Mutating a minibinder against a sigma-70 region 4 protein

The target is an RNA polymerase sigma-70 region 4 domain-containing protein from Micrococcales.

Target sequence: MSTIDSPTMEELRRLRSRRSVTDLSYQRVLRALAGEMTQSEIAAQLHVTQSAVSQALKTARNVEEVRPGFSGASPYEIAQRYAAGELDRERALDELVRWPYDAIARSDGYDALIVDEPATHTLEEVVRAYREGLIDQDMYVAVGRALRSSSA

Starting binder sequence: SYKGLSKKERELLALQEQFKTAAQHFIGDLKMFADDSEEEIEKMAERVKLVIKGKAGLDYPRKLVKKYKAKAMKESLKEMEKLEKKIKKAKS

A model of the two together, with the target as the first chain:
């Protein structure tokens, strides 16, 4: 139960994260329903045009599915759900440490043969989350230390 | 406090706070990417204070970037450099 005399930047940042992850959840549910219903049926129940549903589905096709065993499709999304208040610290840390990070792509003359992989998720997403204040420094460092211990 | 502070003084304080934030990102990166870095963290924290006072440059964090070769440290150093220049200009 929140009591608010005046808005705060902390509240605004939390709501921004909630809005982002709610949009992802909406898009995933919309896409799932489109496999069971026509776009016209969905539009009728949402009280929007069929064209609006078609547009939303185009955007939803690019949304990555939640990874089995995790709360999001990426380390960045896991950090967003933590910042939104959906995950406690222990769960978010566990997921960020367990995430199977891809290697960072390199650019040199020999790498011209490397095929870019769609939907790559590297440790750079944890750096981004830290820079954006989604996770604090202690959490950021804990992820790094756990990953270094695993890779030894 | 804001009492008695000019627009120029408020701008300088804001830039100094932004520099402290960039420096904390760098220190977090140092902790993240380096083993056994407590002495370097302490020296870096003291260097941040000296840079804000105009009594030191960024030569030490540049040395740390060369030592650890972490992309994240390089990026936070770039932000520190940008802000150091703005702080010097605001003091002139």
């Amino acid at each position: 139960m929140s009591t608010i005399d005046s808005p705060t930047m902390e509240e605004l940042r939390r709501l921004r994260s909630r809005r982002s992850v709610t949009d992802l959840s909406y898009q995933r549910v919309l896409r799932a329903l489109a496999g069971e219903m026509t776009q016209s049926e969905i539009a009728a129940q949402l009280h929007v045009t069929q064209s609006a549903v078609s547009q939303a589905l185009k955007t939803a096709r690019n949304v990555e599915e939640v990874r089995p065993g995790f709360s999001g499709a990426s380390p960045y999304e896991i950090a967003q759900r933590y910042a939104a208040g959906e995950l406690d610290r222990e769960r978010a840390l566990d997921e960020l440490v367990r995430w199977p990070y891809d290697a960072i792509a390199r650019s040199d003359g020999y790498d011209a043969l490397i095929v870019d992989e769609p939907a790559t998720h590297t440790l750079e997403e944890v750096v981004r989350a830290y820079r954006e204040g989604l996770i604090d420094q202690d959490m950021y460092v804990a992820v790094g230390r756990a990953l270094r211990s695993s890779s030894a | 406090s804001y009492k008695g502070l000019s627009k120029k003084e408020r701008e300088l304080l804001a830039l100094q706070e932004q520099f402290k934030t960039a420096a904390q990102h760098f220190i977090g990166d140092l902790k993240m990417f380096a083993d056994d870095s407590e002495e370097e963290i302490e020296k870096m924290a003291e260097r941040v204070k000296l840079v804000i006072k105009g009594k030191a440059g960024l030569d030490y964090p540049r040395k740390l970037v060369k030592k650890y070769k972490a992309k994240a440290m390089k990026e936070s150093l770039k932000e520190m450099e940008k802000l150091e220049k703005k702080i010097k200009k605001a003091k002139s």

All structures and binding effects described here are computed predictions, and none has been measured.

The first candidate, with Asp29Glu and Met32Asp, ranks far worse than the starting binder, which remains the working design. In the binder's first helix, Asp29 forms a salt bridge with target Arg131 and a hydrogen bond with Tyr140, while Met32 lies against target Leu123, Tyr140 and Gly144. The mutant cannot be placed reliably. A charge on that largely nonpolar patch is probably costly, though either mutation could be responsible.

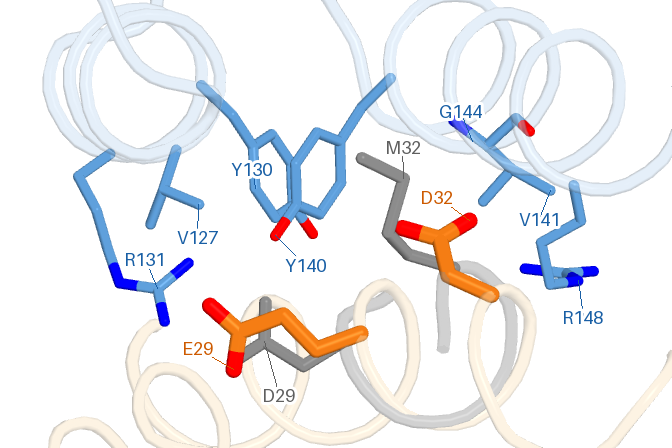
Met32Asp and Asp29Glu overlaid on the earlier pose near target Arg131, Tyr140 and Gly144, with old side chains gray, new ones orange and target residues blue. Each close-up shows one of several predicted models, with close polar atoms joined by dashes; the description keeps to bonds found in a majority of the models.

His25Asn with Lys71Val leaves the ranking about level, and the working design stays. In the first helix, Asn25 keeps histidine's contact with target Arg131 but loses Tyr130. In the fourth, Val71 gives up lysine's salt bridge to target Glu124 and meets Arg106, Tyr110 and Asp111 instead. Binder Val65 and Lys69 also reach Tyr110, so gains may offset losses.

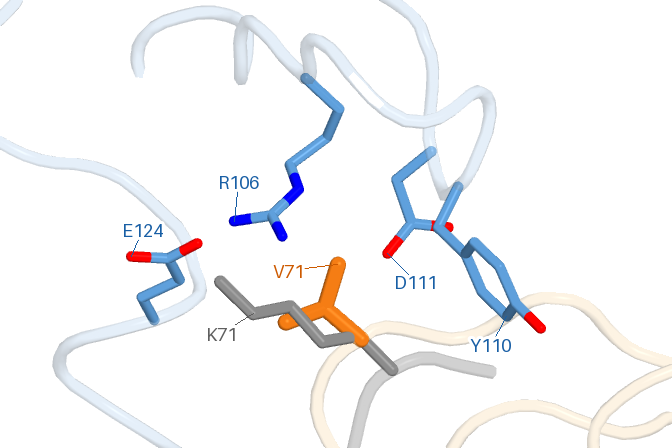
Lys71Val with target Arg106, Tyr110, Asp111 and Glu124.

Lys63Glu with Ala72Glu is predicted to be helpful, and both enter the working design. Position 63, in the third helix, has no lasting target contact either way. Glu72, like alanine, rests against target Val127 and hydrogen-bonds through its backbone to Arg131. These unchanged contacts do not explain the gain.

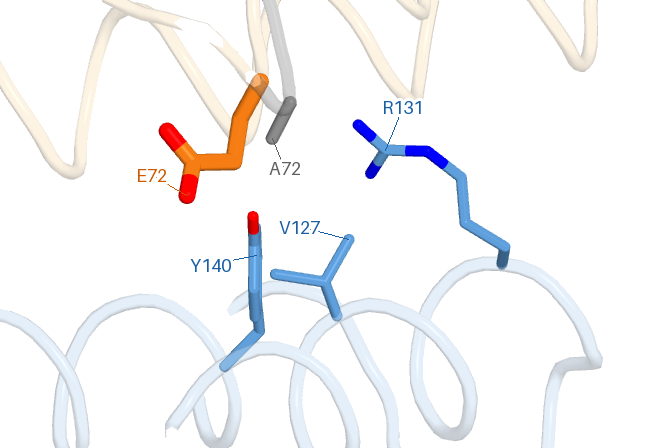
Ala72Glu with target Val127, Arg131 and Tyr140.

Combining His25Tyr, Lys31Pro and Glu72Gly ranks far worse, and the candidate is dropped. No dependable binding arrangement emerges. Lys31 had hydrogen-bonded to target Gln137 and touched Val141, while positions 25 and 72 both met Arg131. Proline disrupts helical hydrogen bonding and glycine loosens helices, so weakened binder helices are a plausible cause.

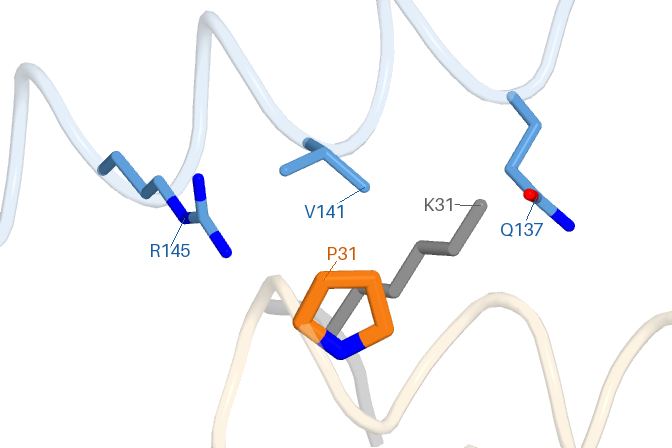
Lys31Pro overlaid on the earlier pose, with target Gln137, Val141 and Arg145.

Ile27Thr, Met32Leu and Lys71Ala together are predicted to be harmful and are not kept. Thr27, in the first helix, only grazes target Gln137, as isoleucine does, and Leu32 retains the contacts with Tyr140 and Gly144. Ala71 loses the salt bridge to target Glu124. Binder Asp35 also loses its bridge to Arg148, and Lys31 makes less contact with Gln137, leaving several possible causes.

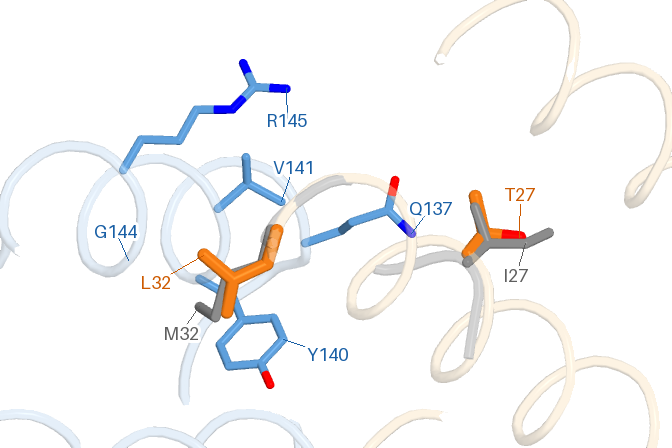
Met32Leu and Ile27Thr with target Gln137, Tyr140, Val141 and Gly144.

Met32Leu alone ranks worse, so methionine stays. Leucine still touches target Tyr140 and Gly144 and keeps the backbone hydrogen bond to Arg148. Binder Asp35 again loses its salt bridge with Arg148, while Glu38 gains one with target Arg145. Flexible, unbranched methionine may fit this surface better than branched leucine, despite their similar hydrophobicity.

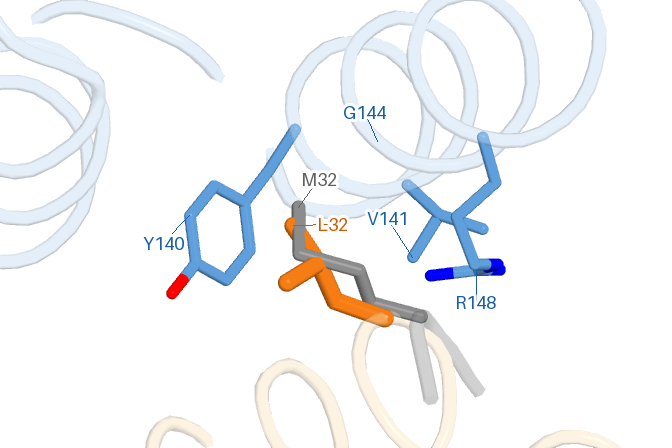
Met32Leu with target Tyr140, Val141, Gly144 and Arg148.

Gly28Ala is predicted to be very harmful and is rejected. Gly28, in the first helix, sits just within reach of target Tyr130, Gln137, Tyr140 and Val141. Alanine presses against the first three, and binder Gln24 loses its backbone hydrogen bond to Tyr130, although Ser76 gains a bond to target Arg131. The helix probably lies so close here that even a methyl group displaces it.

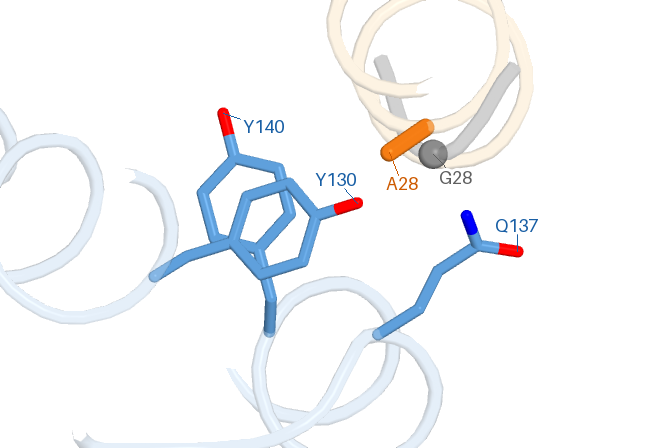
Gly28Ala with target Tyr130, Gln137 and Tyr140.

With Gln24His, Asp29Ile and Glu72Leu, the candidate ranks far worse and is set aside. Its position on the target is uncertain. Previously, the backbone of Gln24 bonded to target Tyr130 and Gln137, and Glu72 lay against Val127. Isoleucine cannot reproduce the polar bonds of Asp29 to target Arg131 and Tyr140, a likely cost that cannot be separated from the other mutations.

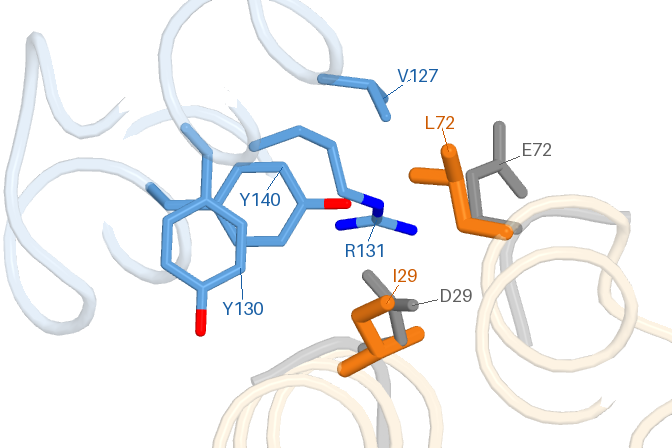
Glu72Leu and Asp29Ile overlaid on the earlier pose, with target Val127, Arg131 and Tyr140.

Ile27Val ranks better and joins the working design. Both side chains merely brush target Gln137, so the contacts offer no explanation. A slightly smaller nonpolar group may sit more comfortably at this edge of the interface.

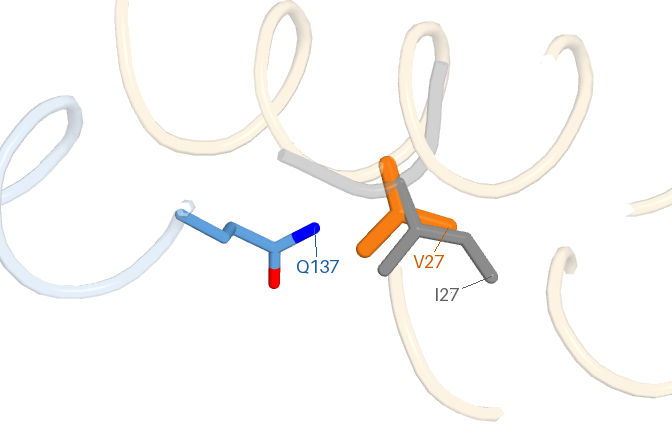
Ile27Val with target Gln137.

Gln24Ile with Lys31Glu ranks far worse, leaving the working design unchanged. Glu31 stays against target Val141 and gains a salt bridge to Arg145 and a backbone hydrogen bond to Arg148. Both mutated positions, however, lose their hydrogen bonds to target Gln137. Anchoring there may matter more than the added charge pair.

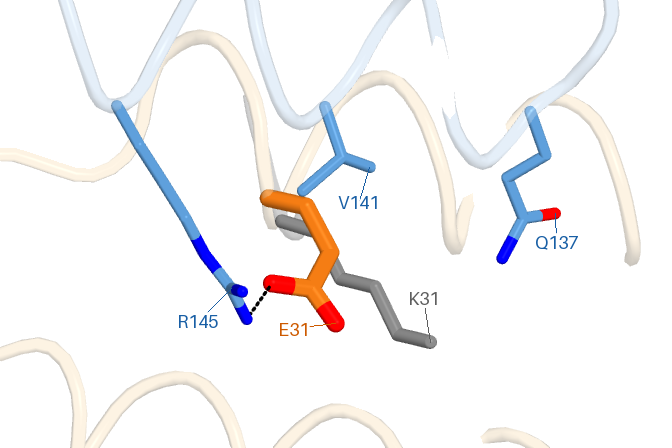
Lys31Glu with target Gln137, Val141 and Arg145.

Gln24Asn, Met44Gln and Glu72Ala are predicted to be helpful together, and all are carried forward. Asn24 preserves the backbone hydrogen bonds to target Tyr130 and Gln137. Position 44, in the second helix, stays clear of the target, and the restored Ala72 keeps the contacts with Val127 and Arg131. The source of the gain is unclear, but glutamate at 72 is evidently dispensable.

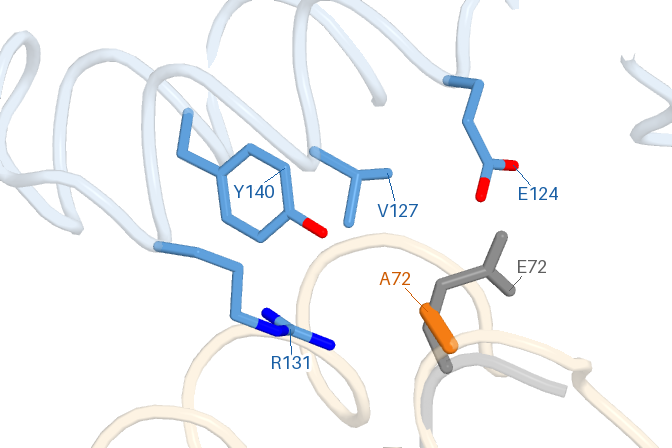
Glu72Ala with target Glu124, Val127, Arg131 and Tyr140.

The candidate carrying His25Tyr, Phe33Thr and Ala70Ser ranks far worse and is discarded. Tyr25 keeps the contacts with target Tyr130 and Arg131 and adds a hydrogen bond to the latter's backbone, while loop position 70 remains out of contact. Phe33, in the first helix, had covered target Leu123 and Val127, whereas threonine only skims Arg148. Losing that hydrophobic cover is the likeliest cost, despite new bonds from binder Lys31 and Glu42 to target Arg148 and Arg145, respectively.

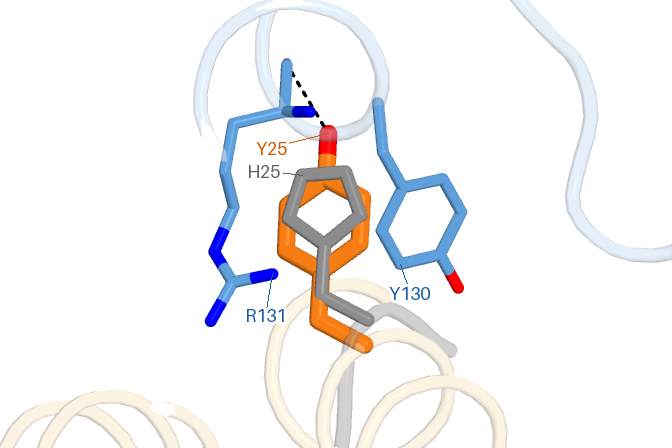
His25Tyr with target Tyr130 and Arg131.

Val27Gln is predicted to be very harmful, so valine stays. The model no longer settles on a trustworthy complex, which valine's faint contact with target Gln137 hardly explains. A longer, polar side chain may crowd this edge or disturb the binder's own packing.

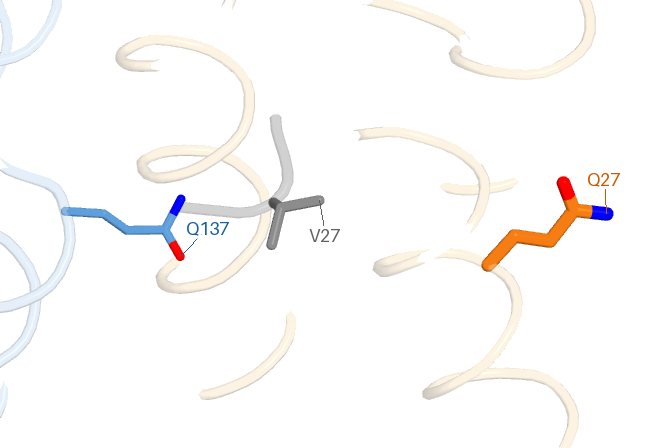
Val27Gln overlaid on the earlier pose, with target Gln137.

Met32Phe, Lys69His and Ala72Lys together rank far worse and are not adopted. The candidate has no convincing docked position. Before, loop residue Lys69 lay against target Tyr110. A rigid ring at 32 may fit poorly against target Tyr140 and Gly144, and lysine at 72 would bring positive charge near Arg131, but neither effect is isolated.

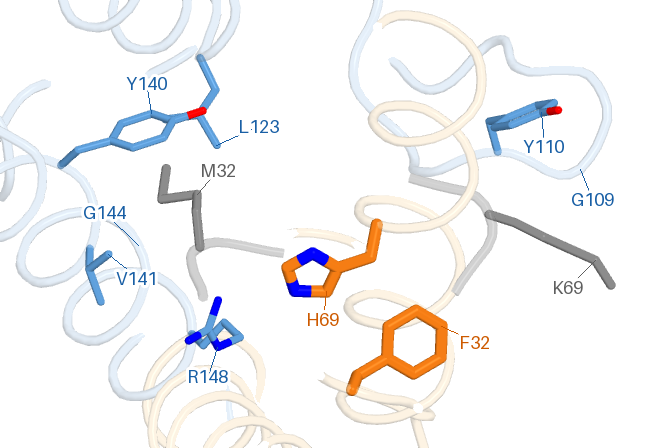
Met32Phe and Lys69His overlaid on the earlier pose, with target Tyr110, Leu123, Tyr140 and Gly144.

Asn24Lys, Asp29Glu and Lys71Leu give a candidate that ranks far worse, and the working design holds. Lys24 keeps the backbone bond to target Tyr130 but loses Gln137. Glu29 still pairs with target Arg131, as binder Glu75 now does, yet touches Tyr140 without hydrogen-bonding to it. Leu71 loses only a marginal contact with target Glu124. The missing hydrogen bonds are plausible causes, and glutamate may be too long to serve both partners of Asp29.

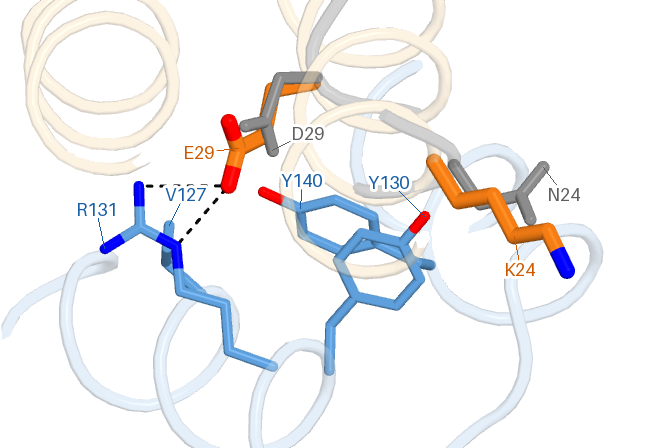
Asp29Glu and Asn24Lys with target Tyr130, Arg131 and Tyr140.

His25Gln with Asp29Ser ranks worse and is not retained. Gln25 maintains the contacts with target Tyr130 and Arg131 and adds a hydrogen bond to the latter's backbone. Ser29 keeps the bond to target Tyr140 but, being neutral, cannot form the Arg131 salt bridge. Binder Glu75 pairs with that arginine instead, apparently without making up the difference.

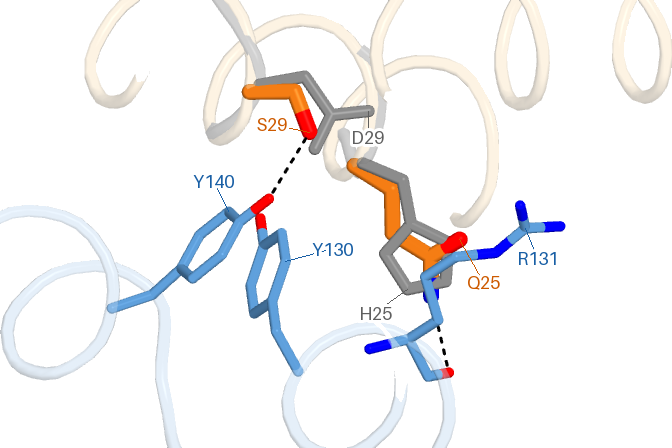
His25Gln and Asp29Ser with target Tyr130, Arg131 and Tyr140.

The best design overall carries Gln24Asn, Ile27Val, Met44Gln and Lys63Glu. It ranks far better than the starting binder, and its interface is predicted with confidence.

Final binder sequence: SYKGLSKKERELLALQEQFKTAANHFVGDLKMFADDSEEEIEKQAERVKLVIKGKAGLDYPRELVKKYKAKAMKESLKEMEKLEKKIKKAKS

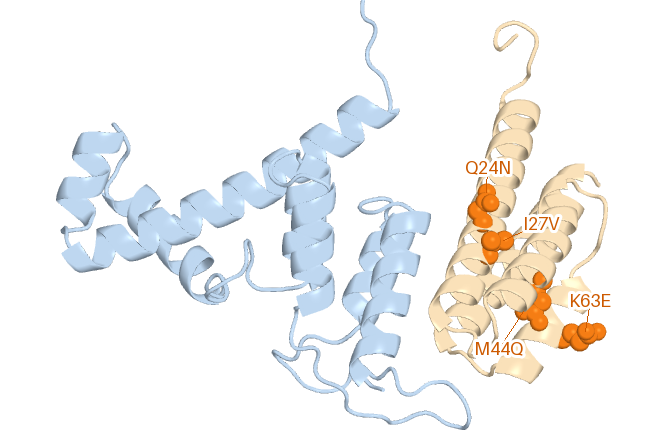
The final complex, with the target pale blue, the binder pale orange and side chains that differ from the start as orange spheres.

The predictions favor a binder whose first helix lies close against the target, with glycine at 28 and a compact nonpolar residue, preferably valine, at 27. Asn24 supplies backbone hydrogen bonds to target Tyr130 and Gln137, and His25 rests against Tyr130 and Arg131. Position 29 appears to need a short acidic side chain that reaches both target Arg131 and Tyr140. Flexible Met32 and aromatic Phe33 cover the nonpolar surface formed by target Leu123, Val127, Tyr140 and Gly144.

Around this core, binder Lys31 touches target Val141, Glu38 pairs with Arg145, Lys69 meets Tyr110, and Ala72 lies against Val127. Position 72 also accepts glutamate, and the salt bridges of binder Lys71 and Asp35 seem optional, since neither features in the final interface.

The clearest mutations to avoid, each tested alone, are alanine at 28, glutamine at 27 and leucine at 32. Combined mutations also argue against replacing Asp29 or Phe33, putting proline in the first helix, or giving up the bond from position 24 to target Gln137. In these predictions, new contacts elsewhere do not rescue a disturbed core.